User: What surface of the SnoaL-like domain-containing protein from Saccharomycetales does this minibinder cover?

Target: MTKYSPTITSSLKKFITDFYLTSDVAPPAALTETRDPYLNFFTEDAPLIMGSTRVKGHNEIIELRKGMWKVVTKRHHVVENVASVEDNNTLLINGYVDYTLINGKSITSEWAARMHLTKDLKMEFYQVYLDPSLTAKALAED

Starting binder: LSRFLLALRLPDELVADLQAKGEKRWAAVMYIFVTQGMDAALAFVRKNKIKVDAEKYQRKLEEIKKVKDQ

Structure prediction before any mutation:
């Protein structure tokens, strides 16, 4: 069960829940969807940092997301803790993700994240901290 | 196209090349790109002696780094 610091509102809890559920759904096929709902969680020019890879804005975010979905068949994020800083505008989050990798292996990767949110509940900044080594090793082994 | 969008296409080219050669570690290369960037992906290719023209992709990356956004 996700633990939230005391000032986090119900709408912010729903935002976090909806974001990670959407993150666990593959981008729509080009013929069935012209826009990935994942992008609705970000401002147009938001930076996103995945480990040490840095992208900015919707066009670059979606390309990085497509790259990730080439190497997994399933993702399941579990959010453990959400702590607020500065009136819920900055969030510190930790959790893990259960992957089914394209080679059929299962791996659990722990992560932490930092979000800056607008008043309209969009990420204007998102950074994910992770150790990529175990997942990379699992993908490299038969 | 921005300089970064051009760089995001290189790993797709590299992965297609690896897949055509039957290299099973293509997914590790893609994951390393997603989490660490193209320089790290090419370092992994070289360290593991993966049979691909890594210098071709390194040159393409260096040319993209010289392109200014218009």
């Amino acid at each position: 069960m996700t633990k939230y610091s005391p000032t986090i509102t119900s709408s912010l809890k729903k935002f976090i829940t909806d974001f990670y559920l959407t993150s666990d759904v593959a981008p729509p096929a080009a013929l069935t969807e012209t826009r990935d709902p994942y992008l609705n969680f970000f401002t147009e020019d938001a930076p996103l940092i995945m480990g040490s890879t840095r992208v900015k804005g919707h066009n670059e975010i979606i390309e990085l997301r497509k790259g990730m979905w080439k190497v997994v068949t399933k993702r399941h994020h579990v959010v453990e803790n959400v702590a607020s800083v500065e009136d819920n505008n900055t969030l510190l989050i930790n959790g893990y993700v259960d992957y089914t990798l394209i080679n059929g292996k299962s791996i659990t990767s722990e992560w932490a994240a930092r979000m800056h949110l607008t008043k309209d509940l969009k990420m204007e900044f998102y950074q994910v901290y992770l150790d990529p080594s175990l997942t990379a090793k699992a993908l490299a082994e038969d | 196209l921005s300089r970064f969008l051009l760089a995001l296409r290189l790993p797709d080219e590299l992965v297609a090349d690896l897949q055509a050669k039957g290299e099973k570690r293509w997914a590790a290369v893609m994951y390393i790109f997603v989490t660490q960037g193209m320089d790290a992906a090419l370092a992994f290719v070289r360290k593991n002696k993966i049979k691909v023209d890594a210098e071709k992709y390194q040159r393409k990356l260096e040319e993209i780094k010289k392109v200014k956004d218009q």

Reply: It covers the target helix running from Asn59 to Val71, a second helical patch from Pro132 to Ala140, and the loop and strand around Ser52 and Thr53. The binder lays its first two helices across them. Every residue named here from 50 upward is the target's, and lower numbers are the binder's. All structures and effects come from prediction, with no lab measurement behind them.

User: What does the mutation L8R do?

Reply: The predicted effect is positive, and this becomes the incumbent. In the binder's first helix, Leu8 lies against the target's Glu60 and Glu63. Arg8 still touches Glu63 and hydrogen-bonds to its backbone, while a like-charge approach between binder Asp12 and Glu63 disappears. A long, positive side chain plausibly suits this acidic patch better.

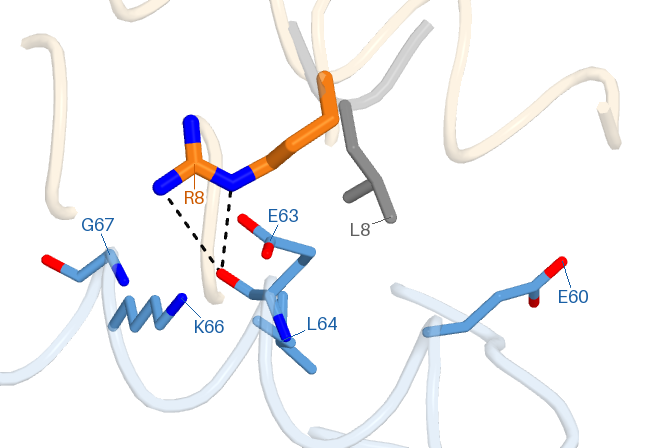
L8R near target Glu60 and Glu63, with the old side chain gray, the new one orange and target residues blue. Here and below, any dashes link polar atoms that lie close in one sampled model; the discussion ignores those that don't recur across predictions.

User: What about L1M+S2T+A27P?

Reply: It ranks far lower, and the binder sits differently. Position 2 loses its hydrogen bond to the target's Glu60, and position 27, in the second helix, leaves Val71 and Leu139. Position 1 has no stable contact either way. This trial cannot separate the three mutations.

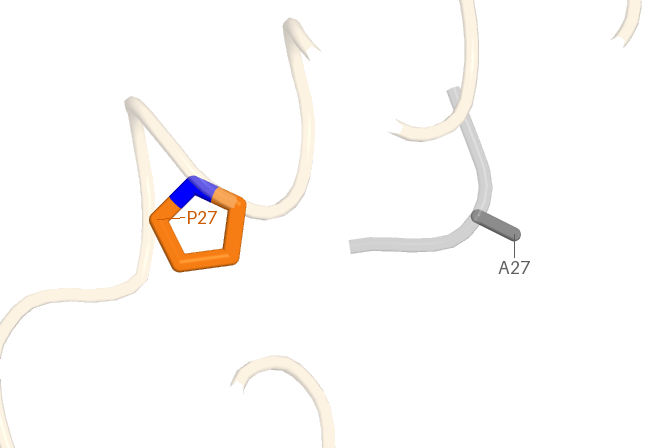
Close-up of A27P on the binder.

User: And R8F+Y31L+Q36K?

Reply: The predicted effect is negative. Phe8 touches the target's Glu63 and Leu64, but its side chain cannot supply arginine's hydrogen bond. Tyr31 spans Met68, Val71, Pro132, Thr135, Ala136 and Leu139, whereas the shorter Leu31 misses Val71 and Pro132. Lys36 keeps glutamine's contacts, so the other two mutations are likelier causes.

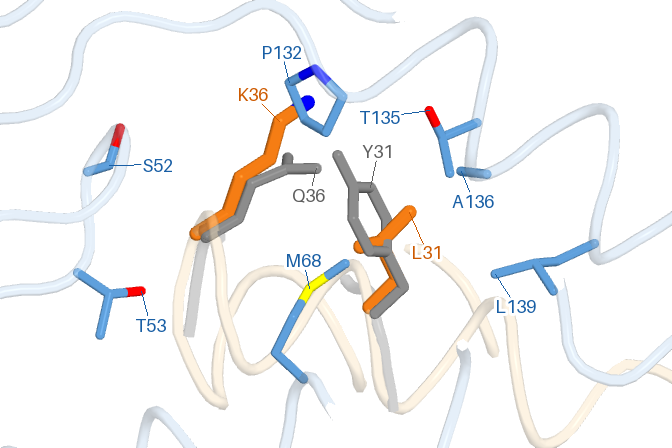
Y31L and Q36K with target Thr53, Met68, Pro132 and Leu139.

User: How does L5Y+F33I+V34L fare?

Reply: It ranks below the incumbent. Leu5 rests on the target's Asn59, Glu60 and Glu63, but Tyr5 finds no lasting contact, and the hydrogen bonds from binder Ser2 and Arg8 vanish. Ile33 and Leu34 retain their predecessors' contacts, including backbone bonds to Thr53. That suggests trouble in the first helix, without isolating it.

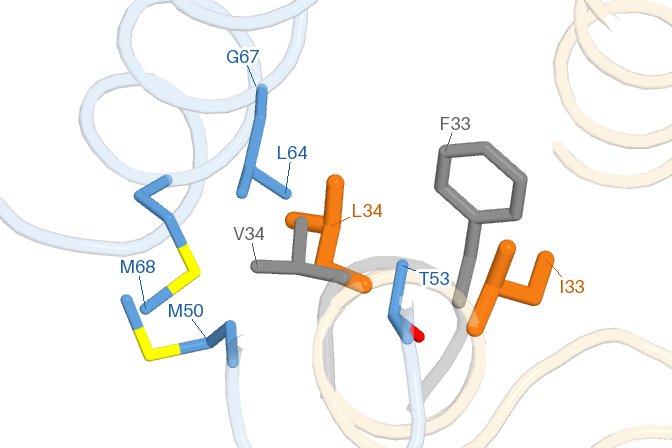
V34L and F33I with target Thr53, Leu64, Gly67 and Met68.

User: What happens with F4L+R8Q+A28I?

Reply: The predicted effect is strongly negative, and the binder cannot be placed reliably. In the incumbent, Phe4 covers the target's Val55, Glu60 and Leu64, Arg8 bonds to Glu63, and Ala28 meets Leu139 and Ala140. A smaller group at 4, a lost charge at 8 or crowding at 28 could each contribute.

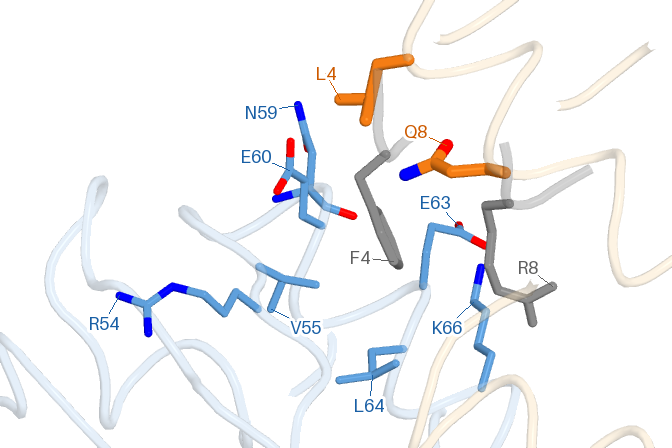
F4L and R8Q with target Val55, Glu60, Glu63 and Leu64.

User: And R8Q+A28S+Y31W?

Reply: This ranks much lower. The binder shifts, and none of the new residues holds onto the target, so their predecessors' contacts with Glu63, Ala140 and the patch around Met68 and Leu139 go. Tryptophan may fit that patch poorly, and serine adds polarity beside it, but the blame cannot be divided.

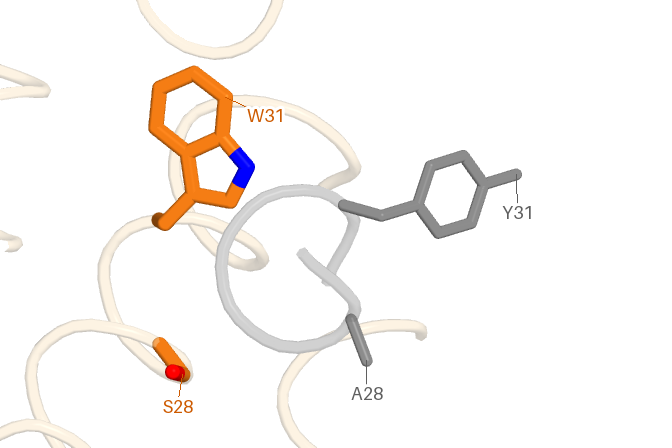
Close-up of Y31W and A28S on the binder.

User: What about R8A+M30G+Y31E?

Reply: The ranking falls sharply, with no dependable placement. Ala8 lacks arginine's reach, Gly30 removes the side chain lying on the target's Gly67, Lys70 and Val71, and Glu31 brings charge to a mostly nonpolar patch. Glycine can also loosen a helix, so several explanations fit.

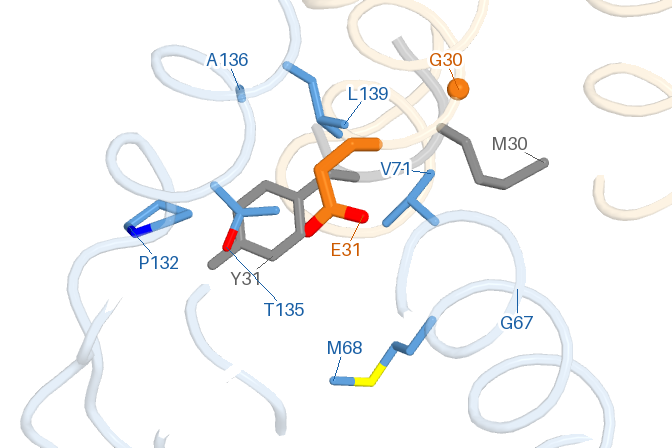
Y31E and M30G with target Gly67, Met68, Val71 and Leu139.

User: What does F4H+D12W+V34A do?

Reply: Its predicted effect is strongly negative. His4 hydrogen-bonds to the target's Glu60 but leaves Val55 and Leu64. Ala34 keeps its backbone bond to Thr53 but loses valine's packing on Leu64, Gly67 and Met68. Trp12 takes over that surface as the binder shifts, giving up aspartate's salt bridge to Lys70. The new contacts apparently fail to replace the old.

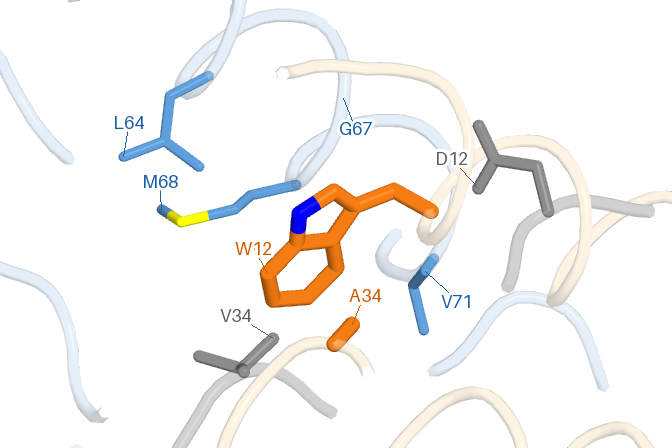
V34A and D12W with target Leu64, Gly67, Met68 and Val71.

User: And A27P alone?

Reply: The predicted effect is neutral, and the incumbent stays. Pro27 keeps alanine's contacts with the target's Val71 and Leu139 and adds Ile102, which binder Trp26 lets go. Proline is often tolerated in a helix's first turn, as here. By itself, then, it does not explain the drop with L1M+S2T+A27P.

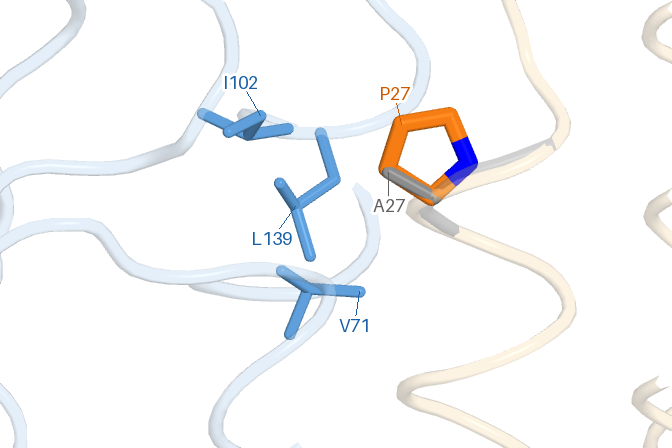
A27P with target Val71, Ile102 and Leu139.

User: What about Y31R?

Reply: It ranks far lower, leaving the binder's position uncertain. Tyr31 bridges the target's Met68 and Val71 on one side and Pro132 through Leu139 on the other. This single mutation shows that the position matters, probably because a flexible, charged chain cannot replace a flat ring among nonpolar groups.

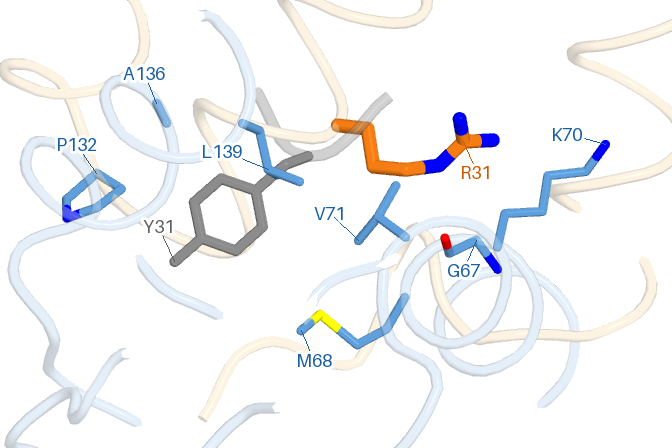
Y31R with target Met68, Val71, Pro132 and Leu139.

User: And F4W?

Reply: The predicted effect is large and negative. Phe4 fits against the target's Val55, Glu60 and Leu64, whereas Trp4 ends up on Glu110 in a different binding arrangement. Being aromatic is evidently not enough, and the larger ring may not fit the original site.

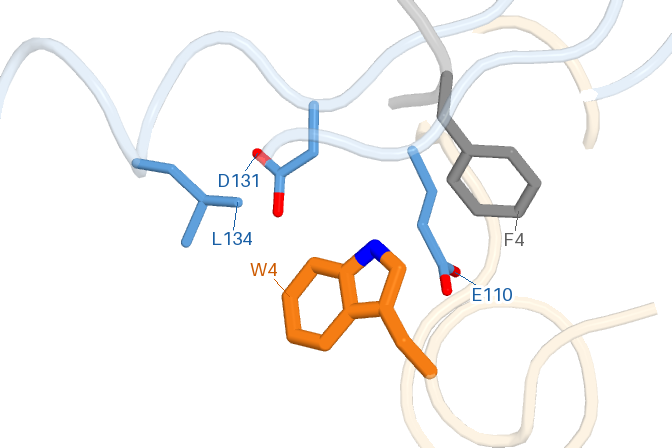
F4W with target Glu110, Asp131 and Leu134.

User: How does F4M+A28I+Y31F do?

Reply: It ranks well below the incumbent, and the binder relocates. Met4 only grazes the target's Tyr129, while Ile28 and Phe31 lose their predecessors' contacts around Leu139. All three remain hydrophobic, which hints that shape matters, although no one mutation can be singled out.

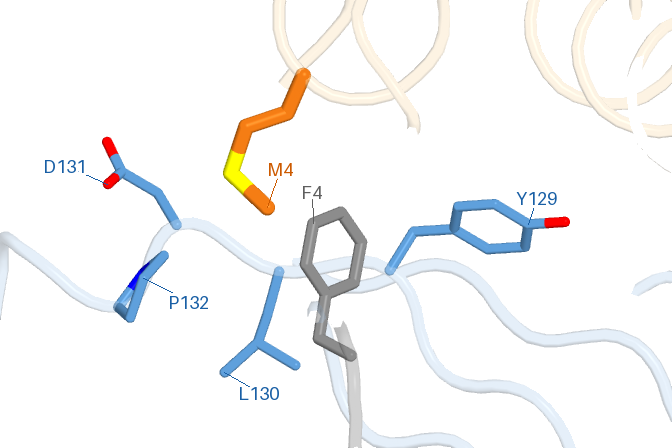
F4M with target Tyr129, Leu130, Asp131 and Pro132.

User: What about R25Y+A27I+Y31R?

Reply: The predicted effect is heavily negative, with the binder differently placed. Position 25 leaves the target's Ala140, position 27 leaves Val71 and Leu139, and position 31 loses its whole patch. Y31R causes a large drop alone, so this says little about the others.

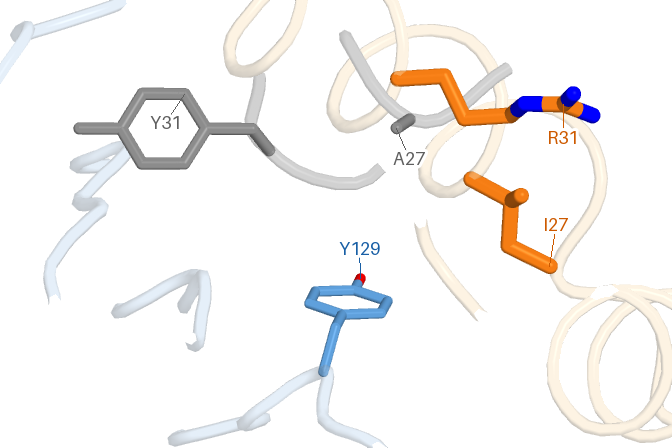
Y31R and A27I with target Tyr129.

User: And F4Y+A27P+R46E?

Reply: This ranks much lower and adopts another orientation. Tyr4 lands on the target's Asp131, away from Val55 and Leu64, and Pro27 loses contact. Position 46, in the third helix, has no stable target contact before or after. Since A27P alone is neutral, tyrosine's added hydroxyl is a suspect, though R46E could act indirectly.

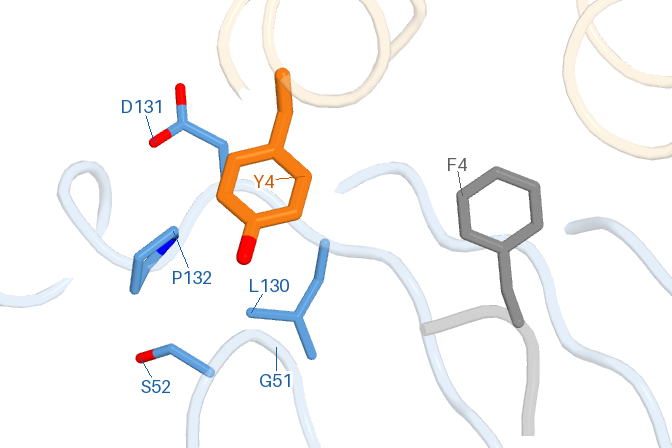
F4Y with target Ser52, Leu130, Asp131 and Pro132.

User: What does S2T+P11I+A27P do?

Reply: It ranks higher, and all three mutations join Arg8 in the new incumbent. Thr2 keeps serine's hydrogen bond to the target's Glu60, and Pro27 adds Ile102 to Val71 and Leu139. Neither Pro11 nor Ile11 makes a stable target contact. The contacts do not explain the gain, since A27P alone is neutral. Removing a proline from within the first helix may steady it, but that mutation is never tested alone.

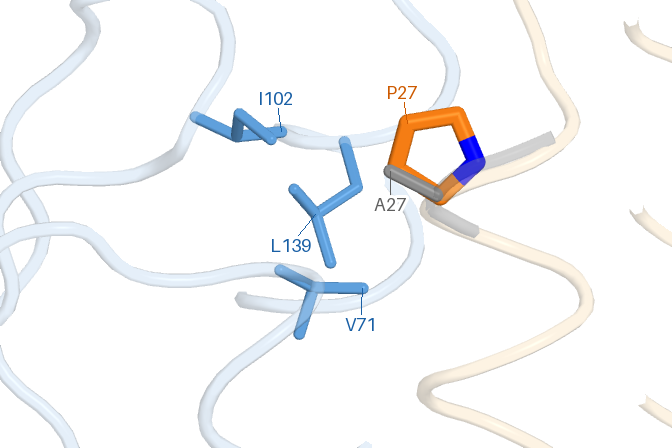
A27P with target Val71, Ile102 and Leu139.

User: What about P27V+Y31F+V34P?

Reply: Against the new incumbent, the predicted effect is strongly negative. Val27 loses the target's Leu139, Phe31 loses Met68, Pro132 and Ala136, and Pro34 loses Leu64 and Gly67. Binder Phe33 also drops its backbone bond to Thr53. Proline late in the helix may distort it, though the missing tyrosine hydroxyl could matter too.

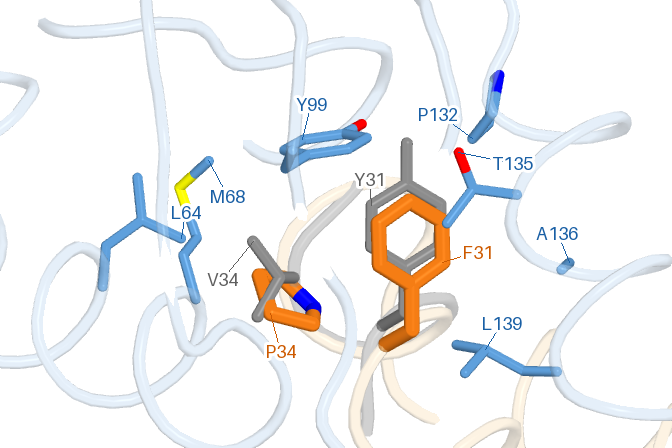
Y31F and V34P with target Leu64, Met68, Pro132 and Leu139.

User: And T2N+M30T+G37H?

Reply: It ranks lower. Asn2 keeps the hydrogen bond to the target's Glu60, and His37 keeps the backbone bond to Thr53 while touching Ser52. Thr30 retains Val71 but lacks methionine's reach to Gly67 and Lys70, and binder Thr35 loses a hydrogen bond to Ser52. Either loss might contribute.

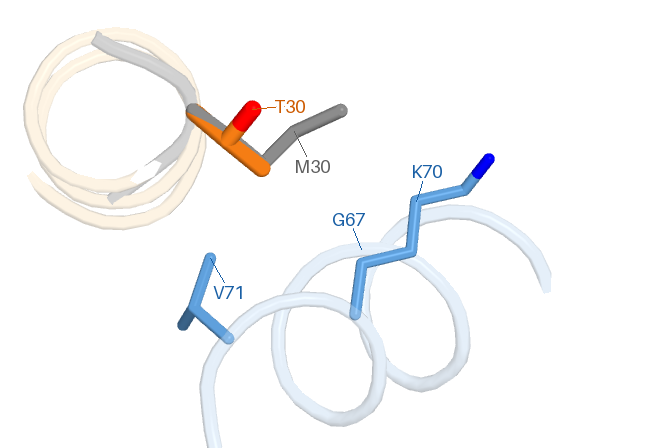
M30T with target Gly67, Lys70 and Val71.

User: How does D12Q fare?

Reply: The ranking is essentially unchanged, so the incumbent stands. Asp12 only brushes the target's Lys70 in this design, as does Gln12. Binder Thr35 trades a hydrogen bond to Ser52 for contact with Leu130. The charge at 12 seems dispensable here.

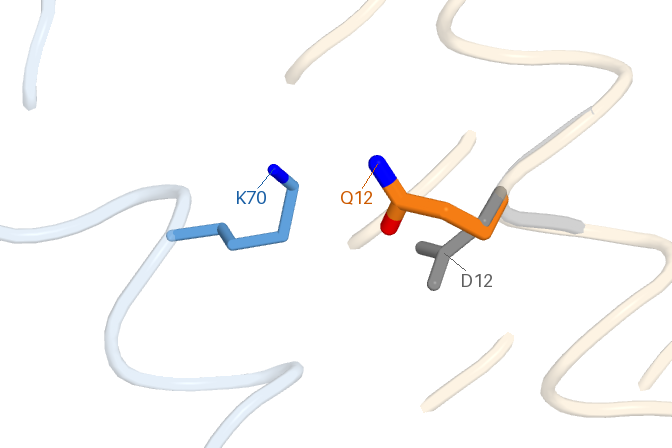
D12Q with target Lys70.

User: Which design is best overall?

Reply: The one carrying S2T+L8R+P11I+A27P, which ranks far higher than the start and has a confidently predicted interface.

Final binder: LTRFLLARRLIDELVADLQAKGEKRWPAVMYIFVTQGMDAALAFVRKNKIKVDAEKYQRKLEEIKKVKDQ

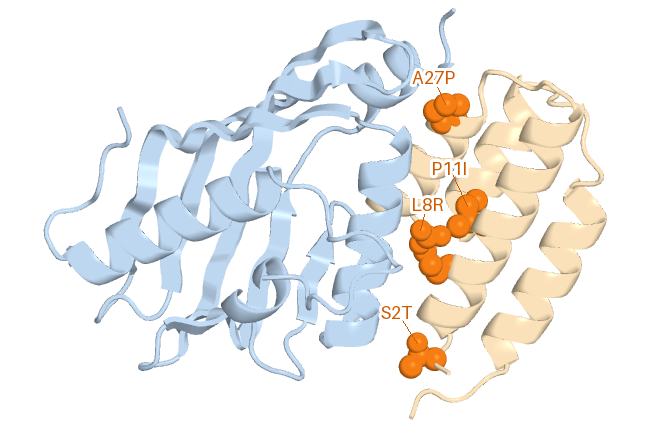
The whole final complex, with the target pale blue, the binder pale orange and side chains that differ from the start as orange spheres.

User: What does this target want from a binder?

Reply: The predictions favor phenylalanine at binder position 4, against the target's Val55 and Leu64, and tyrosine at 31, between Met68 and Leu139. Every variant replacing either ranks lower, though only F4W and Y31R are isolated. Beside the acidic Glu60 and Glu63, they favor arginine at 8, with Leu5 and a hydrogen-bonding residue at 2.

Around Tyr31, they favor keeping compact Ala28, long Met30 and branched Val34, although the evidence comes from combined mutations. Binder residues 33 to 37 supply backbone hydrogen bonds to the target's Ser52 and Thr53. Position 27 accepts alanine or proline, position 12 accepts aspartate or glutamine, and isoleucine at 11 may help indirectly.

The predictions argue against a larger ring at 4 or a charge at 31 and, less certainly, against bulk at 28, a shorter side chain at 30 or proline at 34.